Reading a minibinder's interface with a Bacteroidota cupin protein

A lone arginine sits on a loop of the target site, among hydrophobic, polar and acidic side chains carried by strands and other loops. The target is a cupin domain-containing protein from Bacteroidota, possibly just one domain of it, and the binder has 65 residues. Every structure and binding effect here is a computed estimate, and none has been measured.

Target sequence: MPLARFLTFLILLVIQHKSFFAQIQHSAEIPFDSKKNIDVVSLFEDSLCSSFAIQIKTNVLPHKHAQHSEHVYVVSGFGEMVLGTDTFKIASGDLIFIPKNTVHAVKSIGASVLKVISIQSPRFDGTDRILTKP

Starting binder: QSAEDKKLHKRYQAYAESGGTTVKEEEARQKYVAKMRELWRKYKETGDPKYKKELDKMLDNPPKQ

Predicted structure:
């Protein structure tokens, strides 16, 4: 392999390595607007998923995602969730799976600020949020 | 997508994923989201900056709660 072709190959490998930058969000550094009752920070996405950080001081109305499933991880705070026909309490460290087309709602409990990570699959396109009647 | 376009898309997604705390607030928000989605789609299809400008304007002036 001539020296020039070897150096060209090495340059291409370095360029490929730059394509694999780590993507990290430290949970304590999520830039929530503390004045909002609900604040959403878009985190990461590809064609397979979208991730959000969500601050909830009061409540999220009953709704569903017809074409997306959702994982919700509780970072901090306390809440009560309705999921389908079930009602249960949630707290830091809990993981909730919400199947597609499943009604869910949440409220914050005890004057806490509920902070969660939401991962929706596939990629969230802005429209798959359907308000449901009580 | 440019860095500017990625930032705009993140703002749109955050608005679309957020919900109102009352039914009235949520209904106003959903009308905004429907319009924003159409603008984003047209911008992605055409590259025409008029759609990007209008979407940016809407995100700067959301419905009042």
């Amino acid at each position: 392999m001539p020296l020039a072709r070897f150096l060209t190959f090495l340059i291409l490998l370095v360029i490929q390595h730059k394509s694999f930058f780590a993507q990290i969000q430290h949970s304590a550094e999520i830039p929530f607007d503390s004045k909002k009752n609900i604040d959403v920070v878009s985190l990461f996405e590809d064609s397979l998923c979208s991730s959000f950080a969500i601050q909830i001081k009061t409540n999220v109305l009953p709704h569903k995602h017809a074409q997306h499933s959702e994982h919700v991880y509780v970072v901090s705070g306390f809440g009560e969730m309705v999921l389908g026909t079930d009602t249960f309490k949630i707290a830091s460290g809990d993981l909730i799976f919400i199947p597609k087309n499943t009604v869910h709602a949440v409220k914050s409990i005890g004057a806490s600020v509920l902070k969660v990570i939401s991962i929706q699959s596939p990629r969230f396109d802005g429209t798959d949020r359907i308000l449901t009647k009580p | 997508q440019s860095a500017e376009d990625k930032k705009l898309h993140k703002r749109y997604q955050a608005y679309a994923e957020s919900g109102g705390t009352t039914v009235k607030e949520e209904e106003a928000r959903q009308k905004y989201v429907a319009k924003m989605r159409e603008l984003w789609r047209k911008y992605k299809e055409t590259g025409d900056p008029k759609y990007k400008k209008e979407l940016d304007k809407m995100l700067d002036n959301p419905p009042k709660q």

All mutations are in the binder. Each mutant is compared with its parent, the best design up to that point.

Q13, in the binder's first helix, hydrogen-bonds to target S42, E45 and the F124 backbone, and lies against F52. If we introduce Q13L, does predicted binding go down? No, it goes up, and this mutant becomes the parent. Leucine gives up those hydrogen bonds and rests against target F124 and D125. A hydrophobic side chain probably suits this aromatic neighborhood better than an amide that must shed water to enter it.

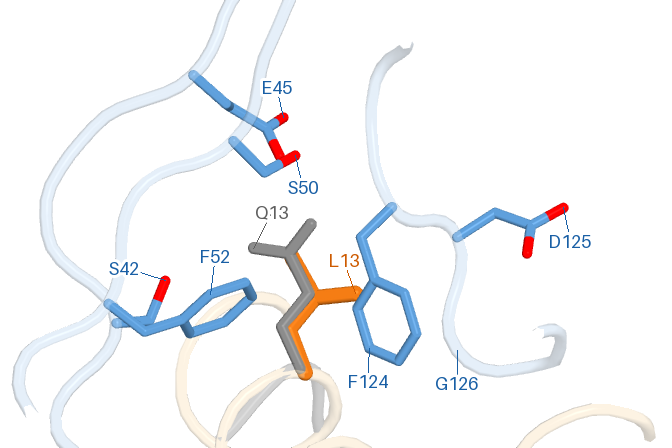
Binder Q13L near target S42, E45, F52, F124 and D125, with the old side chain gray, the new one orange and target residues blue. Here and below, any dashes link polar atoms that lie close in one sampled model; a bond that most other predictions lack is treated as absent in the text.

Binder E17, in the same helix, lies against target V40, F52 and F124 and hydrogen-bonds to Q120, with the like charge of E70 nearby. Binder Y32, in the second helix, has no steady contact. Which is predicted to bind more strongly, the E17Y/Y32H mutant or the parent? The mutant, so both mutations carry forward. Y17 fills a pocket of target V40, F52, I54, S118, Q120 and F124 and hydrogen-bonds to S118, while H32 also stays off the target. Fuller packing and relief of charge repulsion are plausible causes, though the two mutations are not separated.

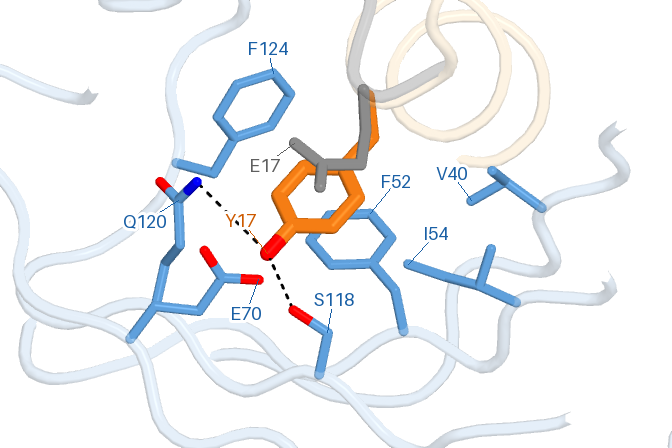
Binder E17Y among target V40, F52, I54, E70, S118, Q120 and F124.

Binder Y17 now occupies that pocket, and R37, in the second helix, leans on target T127. Would we regret ordering Y17A/R37K? Not really; predicted binding is about the same, and the parent stays. A17 reaches only target F52 and F124, but K37 forms a salt bridge with D125 and a hydrogen bond to T127. Gains there may offset the emptier pocket, although the pair cannot prove it.

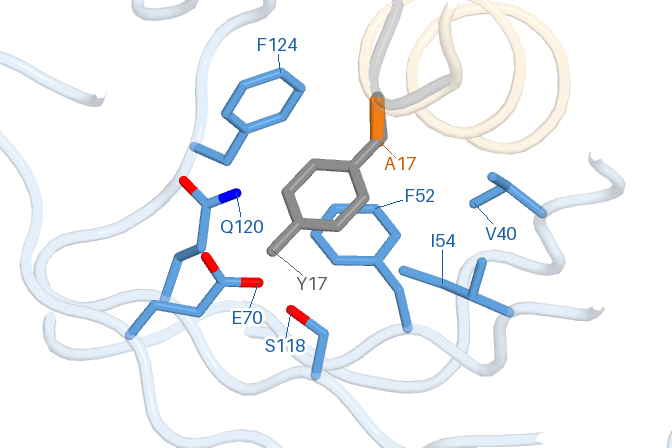
Binder Y17A beside target V40, F52, I54, S118 and F124.

Y17M/T21A replaces the pocket tyrosine along with a binder loop threonine that touches target I38. Should it be considered a downgrade? Yes, the prediction is worse. M17 keeps much of the packing but loses target I54 and S118, hydrogen bond included, and A21 only grazes L61. Either loss could be responsible.

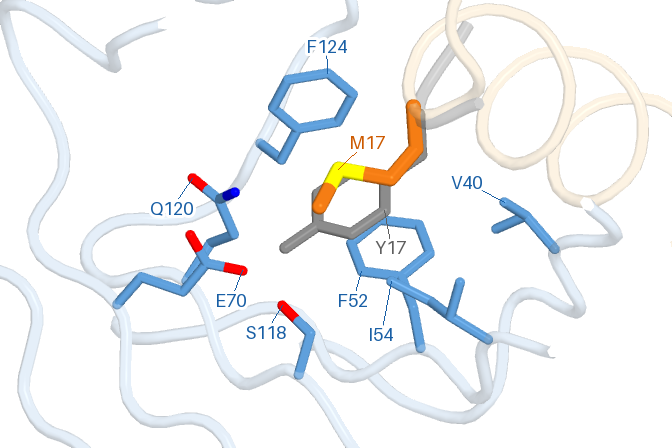
Binder Y17M beside target V40, F52, I54, S118, Q120 and F124.

Y17K alone swaps the ring and its bond to target S118 for a long, charged chain. Is it likely to make the binder stickier? No, binding is expected to be unchanged, so tyrosine stays. K17 lies along target V40, F52 and F124, hydrogen-bonds to S118 and Q120, and forms a salt bridge with E70. The pocket seems to have greasy walls and a polar end, and lysine can match both.

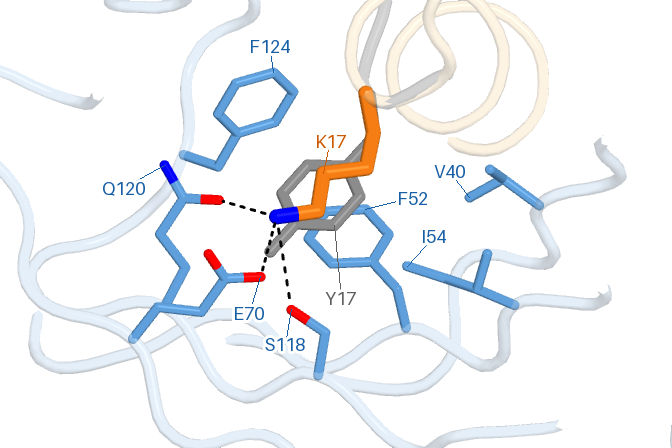
Binder Y17K among target V40, F52, E70, S118, Q120 and F124.

Binder Y12, in the first helix, rests on target G126, and T21 touches I38. Does predicted binding fall if we introduce Y12H/T21N? Yes, it drops. H12 has no steady contact, and N21 trades target I38 for a hydrogen bond to N37. That bond may be poor compensation for the lost packing, but the blame cannot be divided between the mutations.

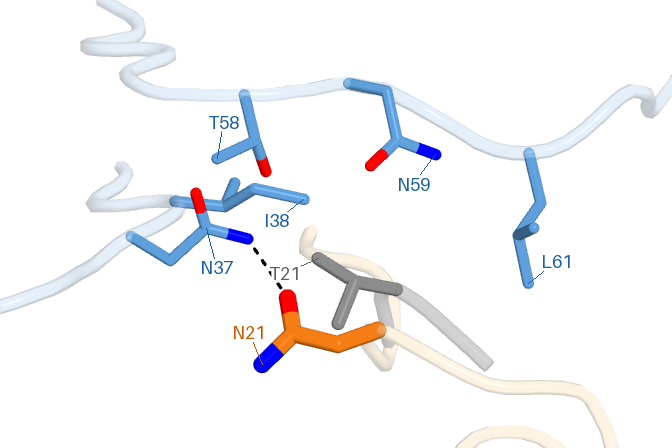
Binder T21N near target N37, I38, T58, N59 and L61.

Y17M/T21V again replaces the pocket tyrosine and the threonine beside target I38. Which ranks higher in predicted binding, mutant or parent? The parent. V21 preserves the I38 contact, while M17 again misses target I54 and S118. Two weaker mutants now share methionine, which casts suspicion on it without isolating it.

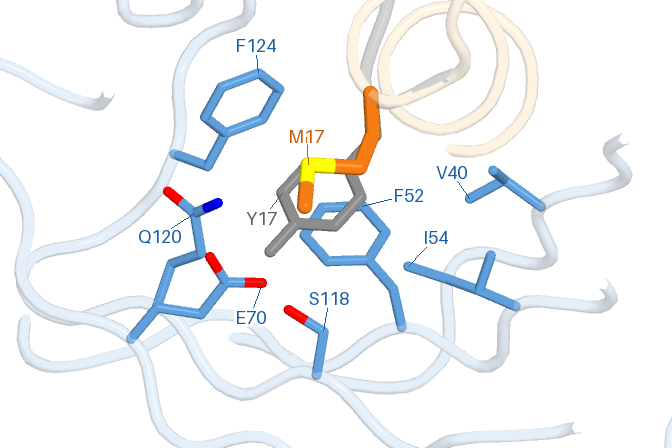
Binder Y17M, from the Y17M/T21V mutant, near target V40, F52, I54, S118 and F124.

Y17F removes only the hydroxyl that bonds to target S118. Is it an order we would regret? Probably; modelled binding gets worse. F17 touches the same pocket residues as tyrosine but cannot make that hydrogen bond. This suggests that a side chain reaching the pocket's polar end should offer it a partner, as tyrosine and lysine do.

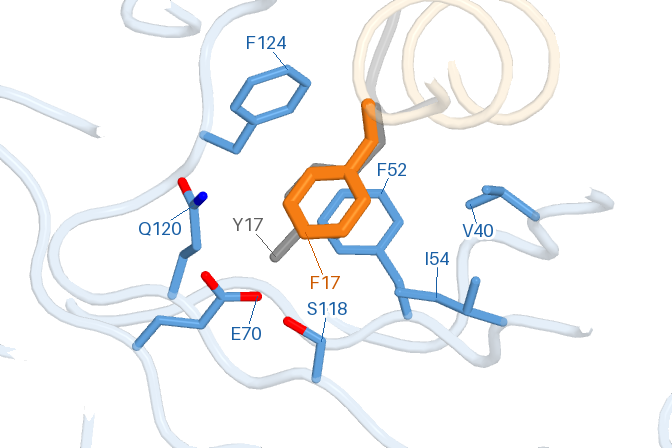
Binder Y17F among target V40, F52, I54, S118, Q120 and F124.

Binder A14 sits in the first helix against target V40. Would A14P count as a step down from the parent? Yes, a large one in the prediction. P14 still touches V40, but binder K10 loses its hold on target S42 and L43, and binder A16 leaves F124. Proline lacks the backbone NH that a helix needs, so it probably distorts the segment presenting these residues.

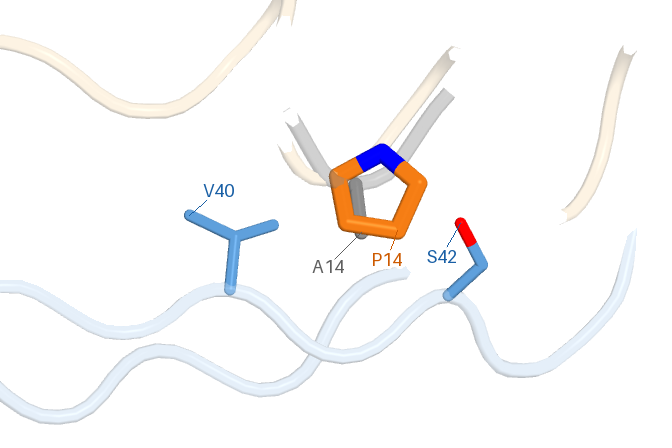
Binder A14P beside target V40 and S42.

Y17T puts a short, branched side chain where the ring spans the pocket. Should the binder become stickier? No, it is predicted to be far less sticky. T17 touches only target V40, F52 and F124, and binder L13 and A16 both lose F124. Its hydroxyl apparently cannot reach S118. Size alone cannot explain the result, given the alanine mutant, so threonine's poor fit in helices may contribute.

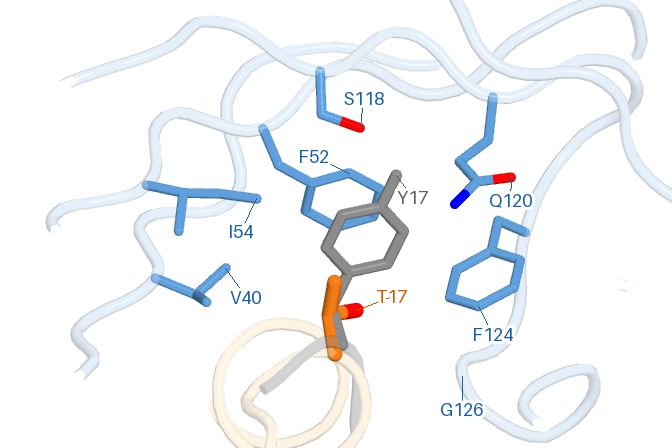
Binder Y17T near target V40, F52, I54, S118 and F124.

Y17W/T21Y enlarges both the pocket residue and the binder's contact with target I38. With these in place, does computed binding go down? Yes, steeply. W17 touches target V40, F52, I54 and F124 but loses S118 and Q120, while Y21 keeps I38 and hydrogen-bonds to N37. Tryptophan may be the wrong shape for the polar end, though Y21 could share the blame.

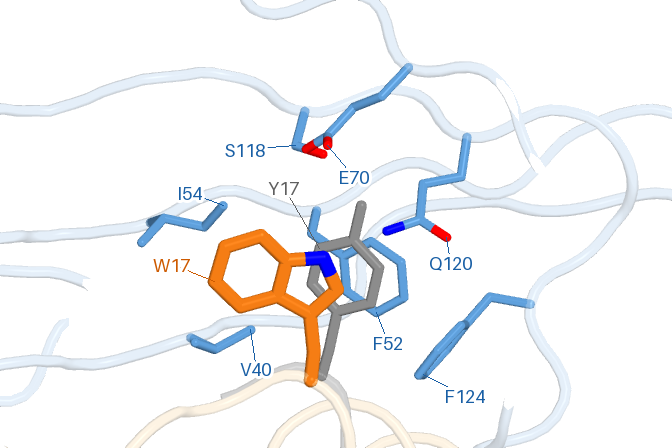
Binder Y17W among target V40, F52, I54, S118, Q120 and F124.

Y17S/T21L shrinks the pocket residue and puts leucine in place of the threonine touching target I38. Does mutant or parent bind more strongly in the prediction? The parent does. S17 retains only target F52, and L21 lies against N37 and I38. Lost pocket contacts may matter here, with no K37 to offset them, but neither mutation is tested alone.

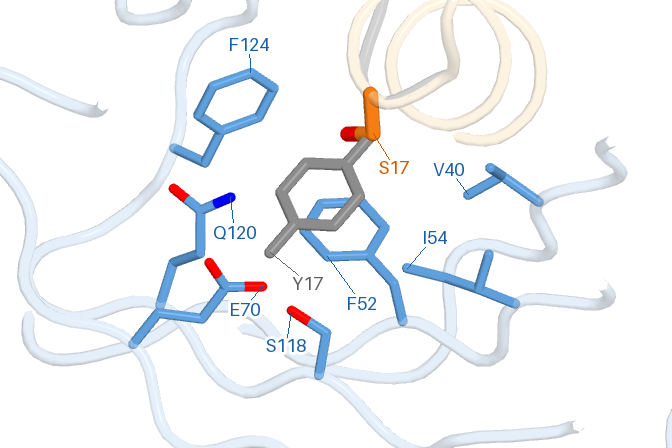
Binder Y17S near target V40, F52, I54, S118 and F124.

Binder K10, in the first helix, leans on target S42 and hydrogen-bonds to the L43 backbone. Would ordering K10L be a mistake? Not really; predicted binding holds level, and the parent is kept. L10 loses the L43 bond but still lies against S42 and bonds to it through its own backbone. The positive charge therefore seems dispensable.

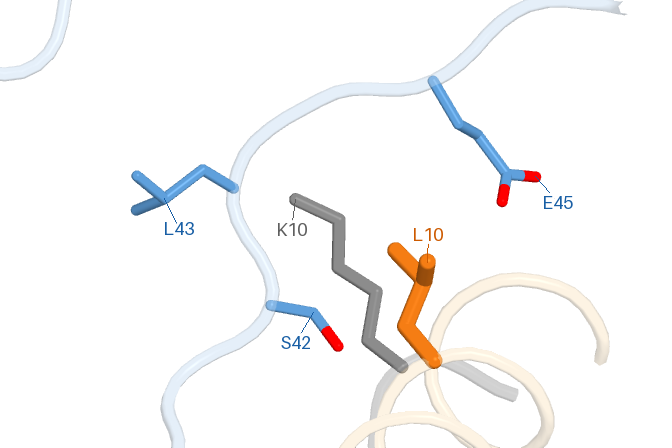
Binder K10L beside target S42, L43 and E45.

Binder H9, in the first helix, has no steady contact, and G19, in the following loop, only brushes target I38 and R129. Is H9Y/G19Y a downgrade? No, it is a predicted upgrade and becomes the parent. Y19 settles against target I38, V60, H63 and R129, whereas Y9 just grazes E45 and D125. Binder T21 loses its packing with I38. Covering a patch that glycine left open is the likeliest benefit, although a contribution from Y9 cannot be excluded.

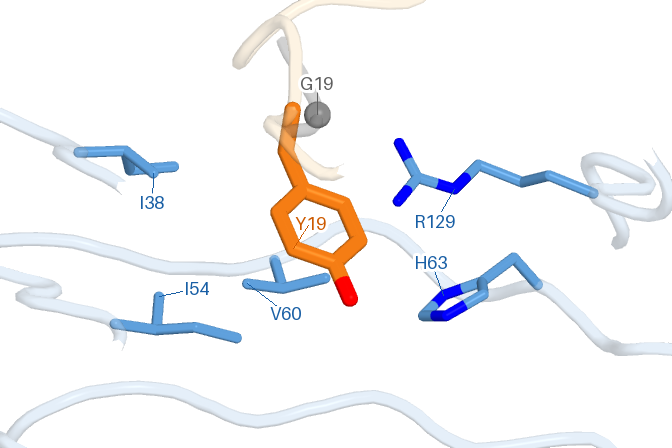
Binder G19Y among target I38, I54, V60, H63 and R129.

Y19F takes the hydroxyl off the ring now touching target I38, V60, H63 and R129. Is the binder likely to be stickier? No, its predicted binding is about equal, and Y19 stays. F19 loses I38 but keeps the other contacts. Here the ring appears to matter more than the hydroxyl, in contrast to binder position 17.

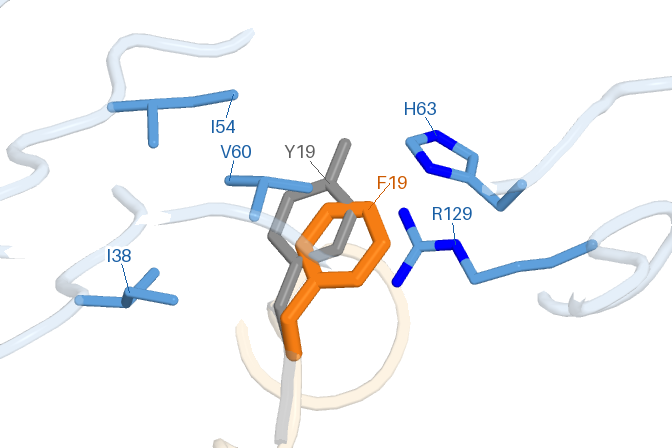
Binder Y19F among target I38, V60, H63 and R129.

Binder K10 now hydrogen-bonds to the backbone of target S42 and L43, and A14 rests on V40. If we introduce K10T/A14Y, does predicted binding decline? Yes, sharply. The binder shifts on the target: T10 has no steady contact, Y14 hydrogen-bonds to target K36, and binder L13 leaves F52 and F124. Tyrosine may be too bulky for alanine's space, though the loss of K10's bonds could also count.

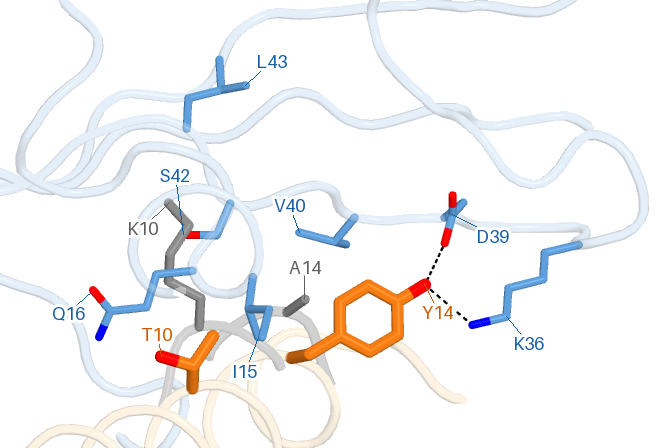
Binder A14Y and K10T near target K36, D39, V40, S42 and L43.

Binder V33, in the second helix, touches target G126. Which is expected to bind more strongly, V33T or the parent? Neither; they look equivalent, and valine stays. T33 keeps the same contact. The two side chains are nearly the same shape, which probably matters more here than polarity.

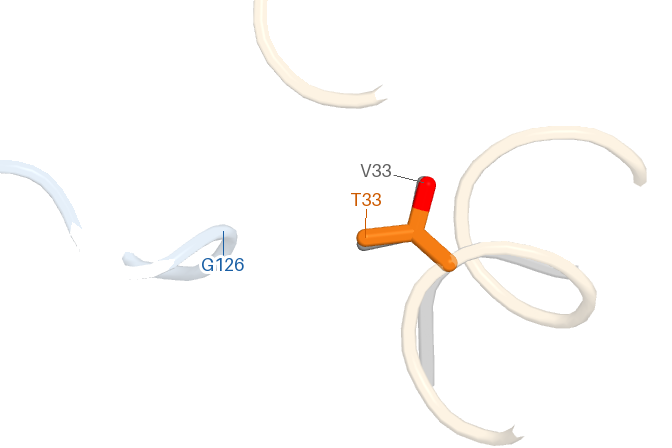
Binder V33T beside target G126.

Binder S18, in the loop, touches target V40 and hydrogen-bonds through its backbone to R129. Is S18A something we would regret ordering? Not really; computed binding is unchanged, and serine is retained. A18 loses V40 but keeps the backbone bond, which needs no particular side chain. Elsewhere, binder E26 loses its salt bridge to R129 while A16 gains a backbone bond to it, so these changes may cancel.

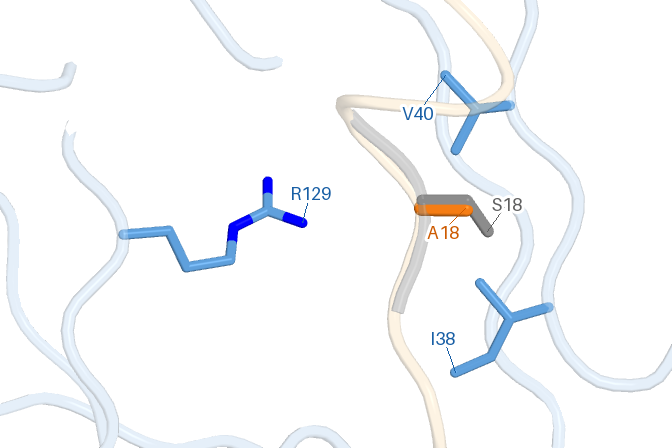
Binder S18A near target I38, V40 and R129.

In this parent, binder T21 only skims target N37, I38, T58, N59 and L61. Should T21I be considered a downgrade? No, it is predicted to be a lateral move, and the parent stands. I21 lies against target N37 and T58. A hydrophobic side chain probably gains little from these polar loop residues.

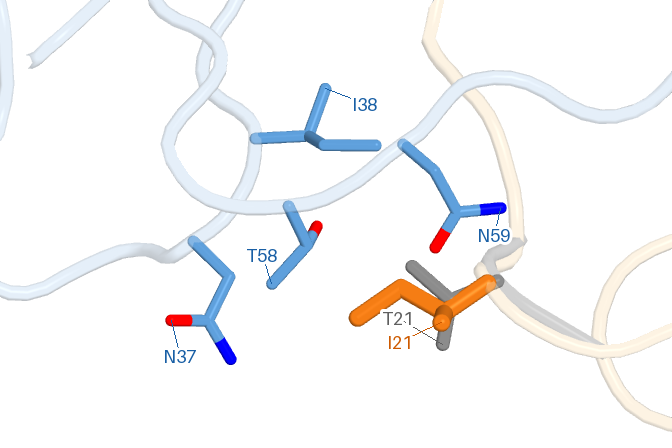
Binder T21I near target N37, I38, T58 and N59.

The best design overall carries H9Y, Q13L, E17Y, G19Y and Y32H. It is predicted to bind far better than the starting binder, and its interface is modelled with confidence.

Final binder: QSAEDKKLYKRYLAYAYSYGTTVKEEEARQKHVAKMRELWRKYKETGDPKYKKELDKMLDNPPKQ

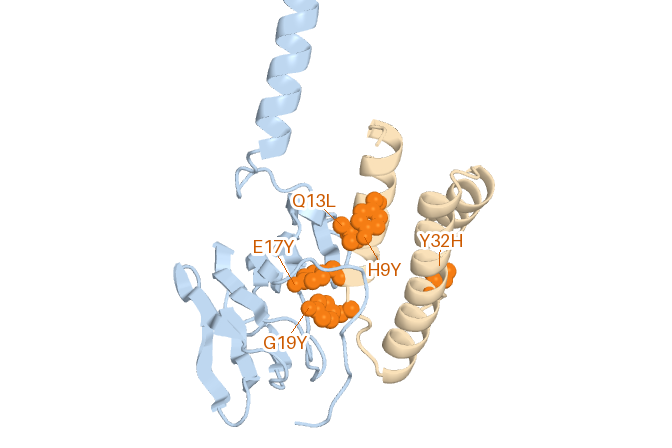
The whole final complex, with the target pale blue, the binder pale orange and side chains that differ from the start as orange spheres.

The predictions favor a binder whose first helix and following loop cover the target's hydrophobic side chains while satisfying the polar groups among them. Binder position 13 favors leucine over glutamine against target F52 and F124. Position 17 does well with a long side chain that passes V40, F52 and F124 and hydrogen-bonds to S118: tyrosine, or lysine, which also pairs with E70. Position 19 appears to suit an aromatic ring against target V60, H63 and R129, with or without a hydroxyl. Position 14, facing target V40, is best kept small and helix-friendly.

Around this core, binder Y12 and R37 engage target D125, and E26, Q30 and the backbone of positions 17 and 18 engage R129. The predictions tolerate leucine at binder position 10, alanine at 18, isoleucine at 21 and threonine at 33. They argue against proline at 14 and phenylalanine or threonine at 17. With less certainty, because these came in pairs, they also disfavor a bulky ring at 14, methionine, serine or tryptophan at 17, and an acidic side chain close to target E70.